Reshaping a minibinder against a MafI family immunity protein

Our target was a Burkholderiales MafI family immunity protein, or possibly one domain of it: MIGVAMRYEYIAEILNKIFLELKEQRDIYEKYPNGILDFDVQMRNLDEYINSADEFGVAYEIIVVLLEKYSFKISGGNAVGLLEIGLVFGFKTSRDVDAQYSRR

Our starting binder had 90 residues: QSDEEKLEMLIKFGDEKKDNSRYSAAADFLIRLAIALGFGGDDPDGDEDYSRDQIKHIKRLMSIILKRMEDDDDEDAEFLKKILKIFLSQ

Predicted starting complex, target first:
């Protein structure tokens, strides 16, 4: 397999599958008294980052924050996919050297 | 529970789910991750692929995911939760 091109398509596929799961759980999101972003705005931002802007790292970070703060349900298969993606994006968020070079 | 026993459980999970395509890829990934983390008793090769910061991030993510799968009582999901708990018990 050619790694870089296949990795991006796979990453987008996993992020979209999780996004679609979250999109069906408005009641979970709206039960919590957060109030920073409306549910429809948050879902539109995710859709844009994944499908229009190709900002997969931003989408990943938003999804992790949402899963941390809200009691969303996700399937086991998509959960494992998110773990695989986490290895890729963990380098960008946990290393000072990568942060220095990854401004753009 | 020793690291070798944890790896044996992952291998058994992969064998049991070999004909269940939904979780066969999940088992393969988790077995590869366990080997990279040194659960098979061969520690040096496991550490080469992942930094301490990556491992810390992955364990935090496992903890989040385990909590979000908490209400999923499907048989395969219950087994995945058991495996994630093994990874977190270190």
């Amino acid at each position: 397999m050619i790694g870089v091109a296949m990795r991006y398509e796979y990453i987008a596929e996993i992020l979209n599958k999780i996004f679609l799961e979250l999109k069906e759980q408005r009641d979970i999101y709206e039960k919590y008294p957060n109030g920073i972003l409306d549910f429809d705005v948050q879902m539109r931002n995710l859709d844009e980052y994944i499908n229009s802007a190709d900002e997969f790292g931003v989408a990943y970070e938003i999804i992790v924050v949402l899963l941390e703060k809200y009691s969303f349900k996700i399937s086991g298969g998509n959960a494992v996919g998110l773990l695989e993606i986490g290895l890729v994006f963990g380098f960008k968020t946990s290393r000072d050297v990568d942060a220095q070079y990854s401004r753009r | 529970q020793s690291d070798e026993e944890k790896l044996e459980m992952l291998i058994k999970f992969g064998d049991e789910k070999k004909d269940n395509s939904r979780y066969s890829a999940a088992a393969d990934f988790l077995i590869r991750l366990a080997i990279a983390l040194g659960f098979g008793g061969d520690d040096p090769d496991g550490d080469e692929d992942y930094s301490r910061d990556q491992i810390k991030h992955i364990k935090r993510l496992m903890s989040i995911i385990l909590k979000r799968m908490e209400d999923d009582d499907d048989e395969d999901a219950e087994f995945l939760k058991k495996i994630l708990k093994i990874f977190l018990s270190q």

The site was mostly helical. The binder's third helix lay across a nonpolar patch formed by target A79, L82, L83, G86 and L87, and reached target E68 and the loop beyond it. Its second and fourth helices met target V80. Every structure and outcome here came from computation, and nothing was measured in an assay. Each design was built on the best so far, the incumbent, and compared with it.

1. We begin with R to Q at positions 32 and 68, where predicted binding went down. Binder R68 had hydrogen-bonded to the backbone of target L67, E68 and Y70, while the shorter glutamine bonded to F72 and I74 instead. Position 32 also lost a faint contact with target E84. Losing R68's network was the likelier cost, though the swaps were not separated.

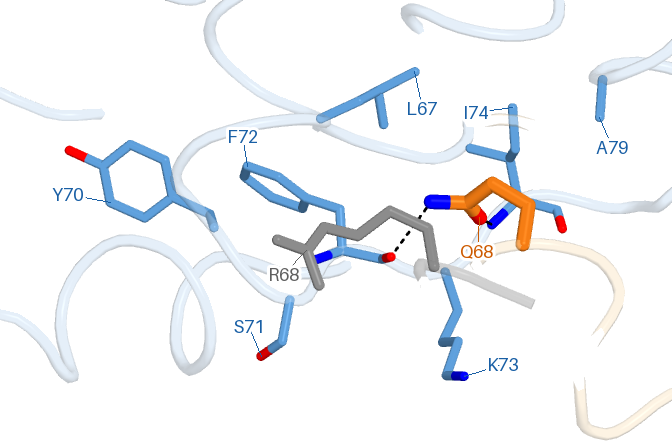
R to Q at position 68 near target L67, Y70, F72 and I74, with the old side chain gray, the new one orange and the target blue. The close-ups each come from a single predicted structure, whose polar contacts are dashed; the text follows the consensus of the predictions, so the two can differ.

2. With Q to M at position 1, the binder appeared, in the model, to bind about as tightly. Neither residue at this end of the chain kept contact with the target, and the incumbent stayed.

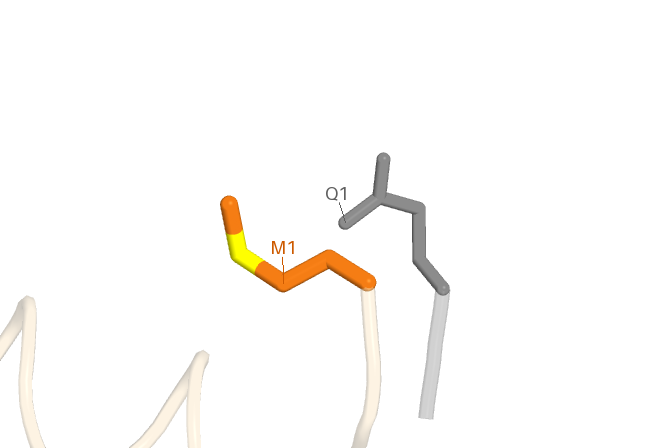
Q to M at position 1, with no target residue near enough to show.

3. M to A at position 62 and L to A at position 84 seemed to hurt predicted binding badly. Binder M62 had rested against target L83, and binder L84 had grazed it. The model could no longer place the binder reliably, perhaps because the alanines left a hollow at the interface or loosened the binder's core.

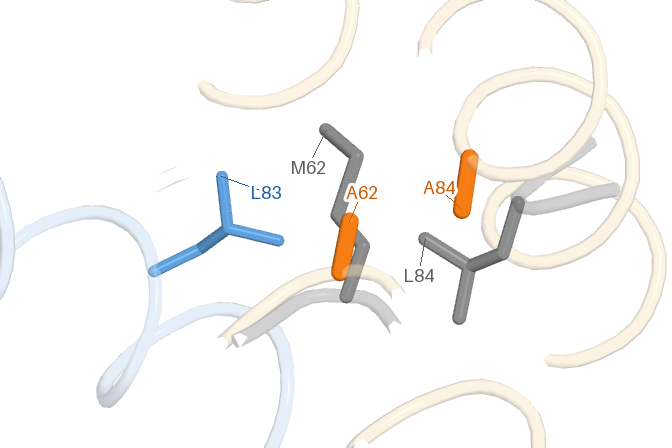
M to A at position 62 and L to A at position 84, beside target L83.

4. Next came I to Y at positions 58 and 65, a large predicted regression from the incumbent. Binder I58 had sat against target G86 and L87, and I65 against A79, L82 and L83. No trustworthy arrangement emerged, suggesting that at least one of these spaces could not take a bulky ring with a hydroxyl.

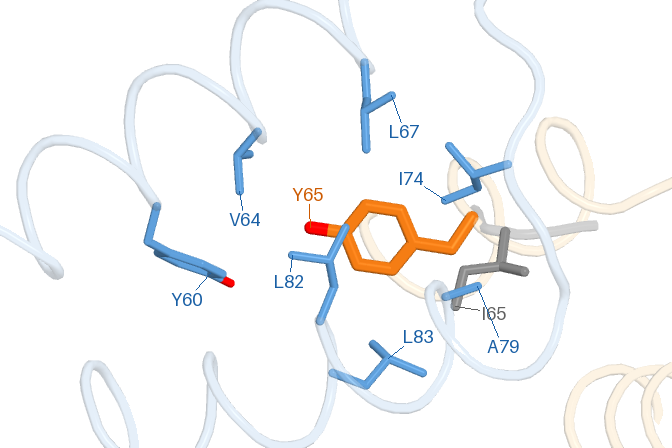
I to Y at position 65, near target A79, L82 and L83.

5. With Q to Y at position 54 and R to K at position 60, modelled engagement likely faded. Binder Y54 kept the hydrogen bond to target L87's backbone and the contact with F91, adding G90, while K60 kept the salt bridge to target E68. Binder Y50 and H57, however, lost touch with target L87 and G90 respectively. These modest changes did not clearly explain the decline.

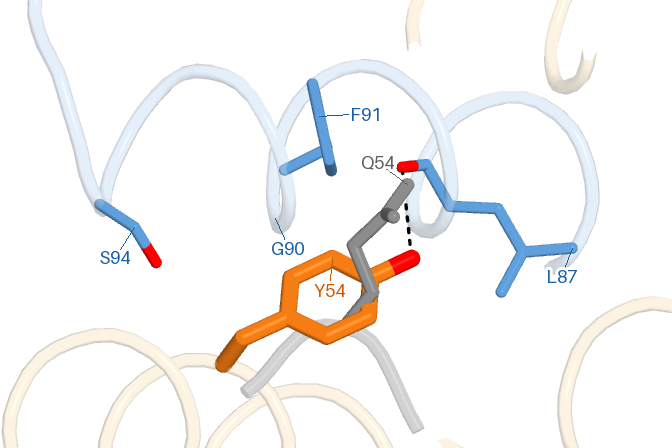
Q to Y at position 54, near target L87, G90 and F91.

6. R to A at position 22 with I to L at position 58 was expected to leave binding roughly as it was. Binder R22 had only brushed target S75. In a shifted pose, L58 held target L87 but gave up G86. A similarly sized nonpolar residue seemed tolerable here, but the incumbent remained.

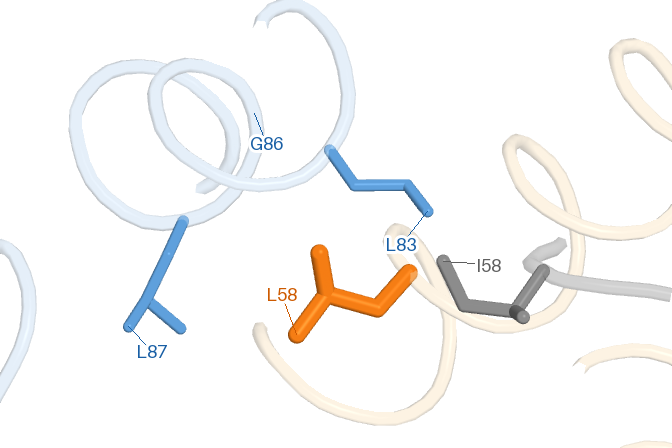
I to L at position 58, near target L83, G86 and L87.

7. With Y to L at position 23 and E to R at position 70, predicted binding went up. Binder E70 had made no lasting contact. R70 formed a salt bridge with target E21, lay along K73, I74 and S75, and made a backbone-to-backbone hydrogen bond with I74. Position 23 merely traded light contacts with target G76 and G77 for one with V80. A long, positive side chain plausibly suited the nearby glutamate, but the pose also moved, and neither swap was tested alone. Both entered the new incumbent.

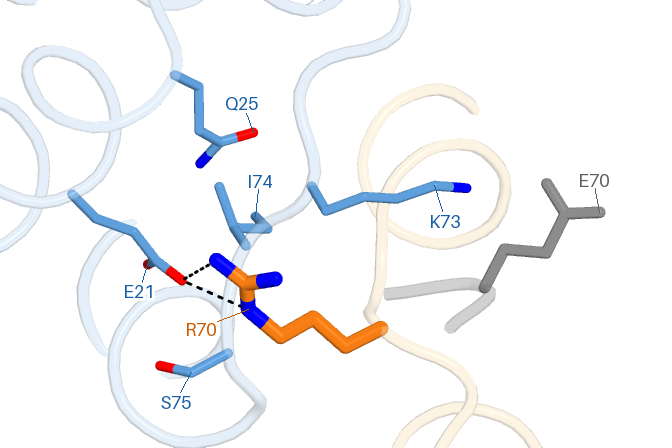
E to R at position 70, with the old binder overlaid on the new pose, near target E21, K73, I74 and S75.

8. With F to R at position 29 and R to F at position 68, the binder appeared to bind far less tightly in the prediction. It shifted, and its R29 left target L87 for V80, a hydrogen bond to Y10 and a salt bridge to E84. Binder F68 kept its main-chain bond to target I74, but its ring could not replace arginine's bonds to the backbone of L67, E68 and Y70. As in the first design, losing that network accompanied a decline, again with a second swap present.

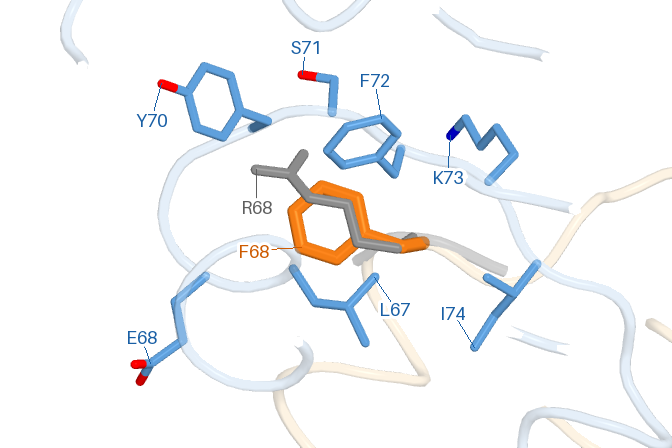
R to F at position 68, near target L67, E68, Y70 and S71.

9. L to Y at position 80 seemed to help computed binding. The leucine had touched target A79 and V80, whereas the tyrosine covered G76 and V80. Glycine has no side chain, so it probably left room for a flat ring. Binder F29 and L61 also regained target L83 and Y60 respectively. This design became the incumbent.

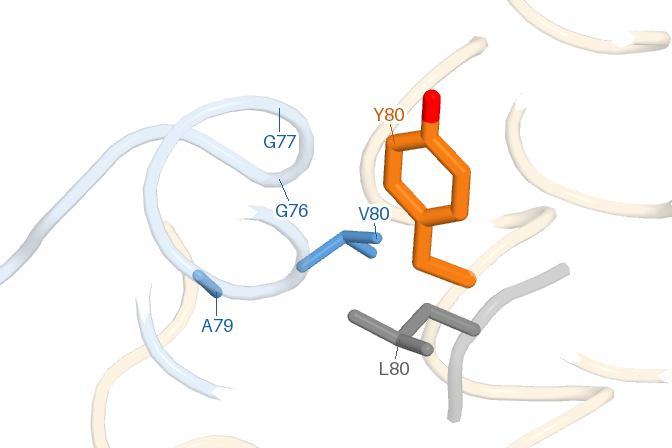
L to Y at position 80, near target G76, G77, A79 and V80.

10. Then came L to F at position 33, a predicted step back from the incumbent. Binder L33 had leaned on target L83. The larger phenylalanine found no stable partner on the target, and binder I58 lost L83 too.

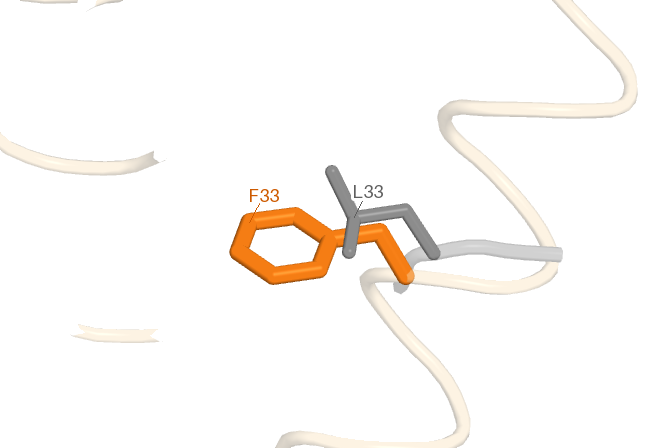
L to F at position 33, with the old binder overlaid on the new pose and no target residue near enough to show.

11. With A in place of L at position 33, modelled engagement likely weakened. Alanine did not reach the target, and binder I58 lost target L83 and G86. Since both larger and smaller residues fared worse, leucine probably had the shape to meet L83 while supporting I58.

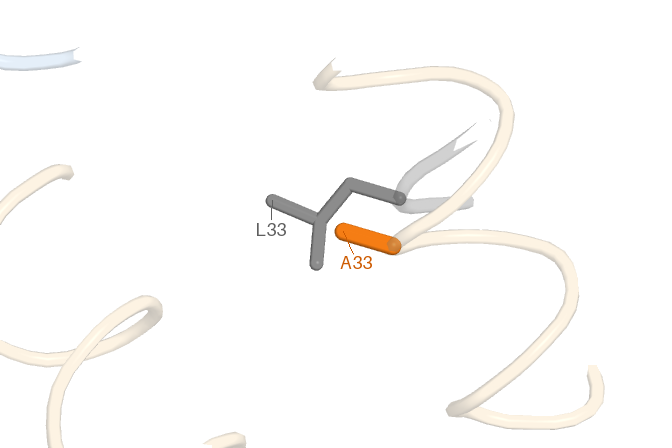
L to A at position 33, with the old binder overlaid on the new pose and no target residue within drawing range.

12. R to Q at position 70 with Y to K at position 80 was expected to weaken binding greatly. Binder Q70 kept target K73 and I74 but lost S75 and the salt bridge to E21. Binder K80 still touched target G76 and V80, but brought a charge to a nonpolar surface. Either could have accounted for the drop.

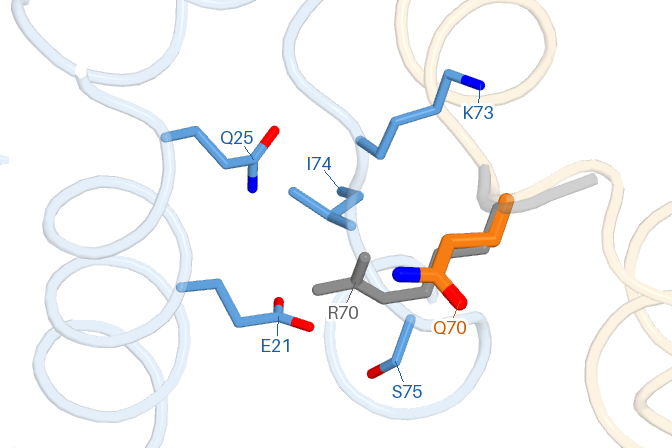
R to Q at position 70, near target E21, K73, I74 and S75.

13. For F to Y at position 29, predicted binding fell. Binder F29 had spanned target V80, L83, E84 and L87, and tyrosine retained only the last two. The added hydroxyl may have kept the ring from settling against the nonpolar residues.

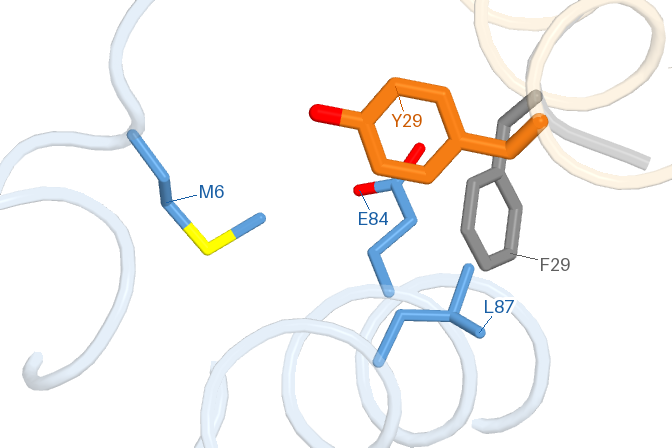
F to Y at position 29, with the old binder overlaid on the new pose, near target E84 and L87.

14. With A to R at position 25, the modelled binder appeared to hold on more tightly. Alanine had made no steady contact, but arginine lay against target Y10 and formed a salt bridge with E84. Its reach and charge apparently outweighed a new like-charge approach between binder R22 and target K17. This design took over as the incumbent.

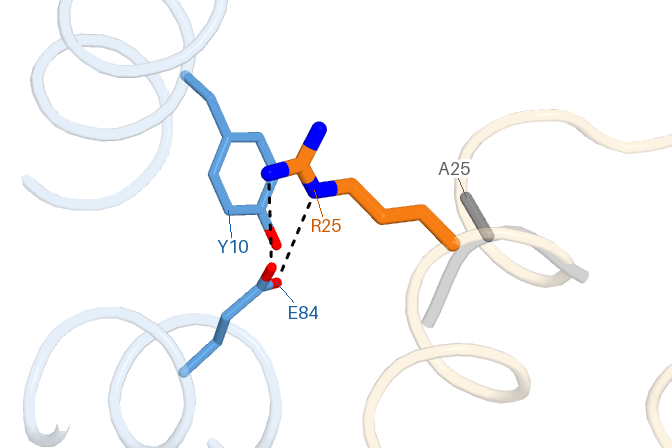
A to R at position 25, with the old binder overlaid on the new pose, near target Y10 and E84.

15. F to T at position 29 with Y to L at position 50 seemed to do little to predicted binding. Binder T29 lost target L83 and L87, but kept V80 and hydrogen-bonded to E84. Binder L50 held target L87 and added I2, while binder L33 gained L83 and L87. Neighbors may thus have compensated for the missing ring. The incumbent stayed.

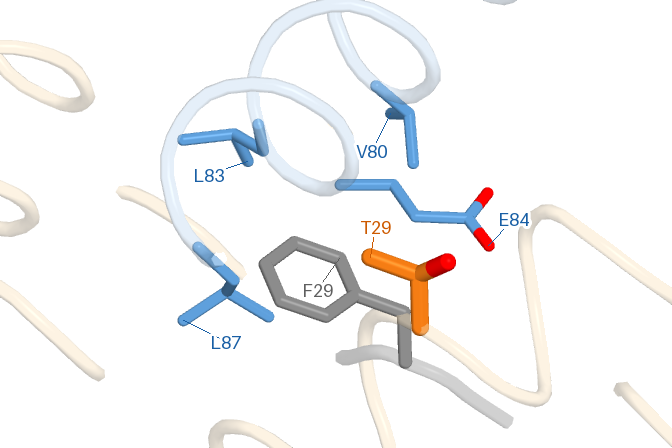
F to T at position 29, near target V80, L83, E84 and L87.

16. R to Y at position 25 and R to A at position 60 brought a steep predicted regression. Neither replacement kept contact with the target, so the salt bridges to target E84 and E68 vanished, along with the packing against Y10. That suggested charge pairing mattered, without dividing the cost between the swaps.

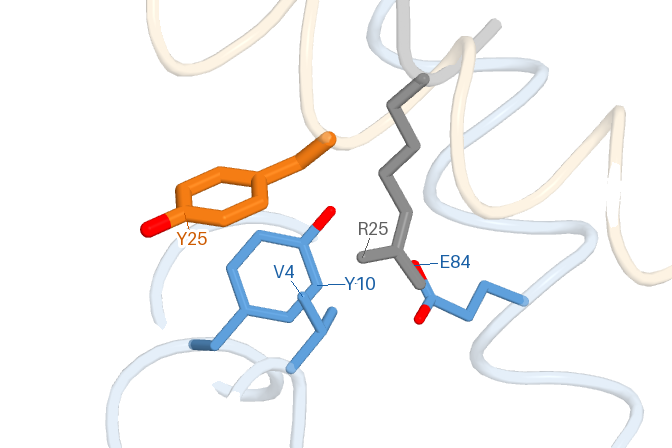
R to Y at position 25, near target Y10 and E84.

17. With I to K at position 58, computed engagement likely faded sharply. Isoleucine had nestled against target L83, G86 and L87, while lysine only skimmed L87, G90 and F91. The pose moved, and binder R25 lost target Y10 and E84. Burying a charge in this nonpolar patch was probably too costly.

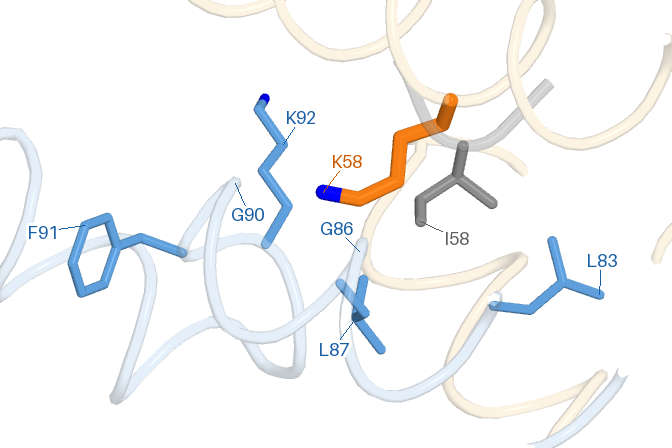
I to K at position 58, near target L83, G86, L87, G90 and F91.

The best design was therefore the fourteenth, with a confidently modelled interface and a far better predicted result than the start. It carried Y to L at position 23, A to R at position 25, E to R at position 70 and L to Y at position 80.

Its sequence was: QSDEEKLEMLIKFGDEKKDNSRLSRAADFLIRLAIALGFGGDDPDGDEDYSRDQIKHIKRLMSIILKRMRDDDDEDAEFYKKILKIFLSQ

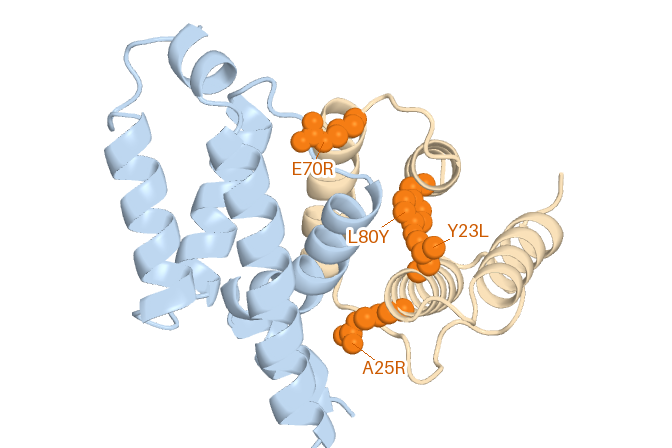
The final complex, with the target pale blue, the binder pale orange and the side chains changed from the start as orange spheres.

So what did this target want? The predictions favored a closely fitted nonpolar center around target L83 and L87, supplied by binder F29, L33, I58, L61, M62 and I65, plus a tyrosine at binder position 80 over target G76 and V80. Around that center they favored binder arginines: R25 for target E84 and Y10, R60 for E68, R70 for E21, and R68 for the backbone of L67, E68 and Y70. Of these arginines, only R25 was tested alone.

The predictions argued against lysine at binder position 58, phenylalanine or alanine at 33, and tyrosine at 29, although threonine at 29 was tolerated alongside leucine at 50. On the evidence of paired swaps, they also discouraged crowding the center with tyrosines, hollowing it with alanines, or giving up those arginines.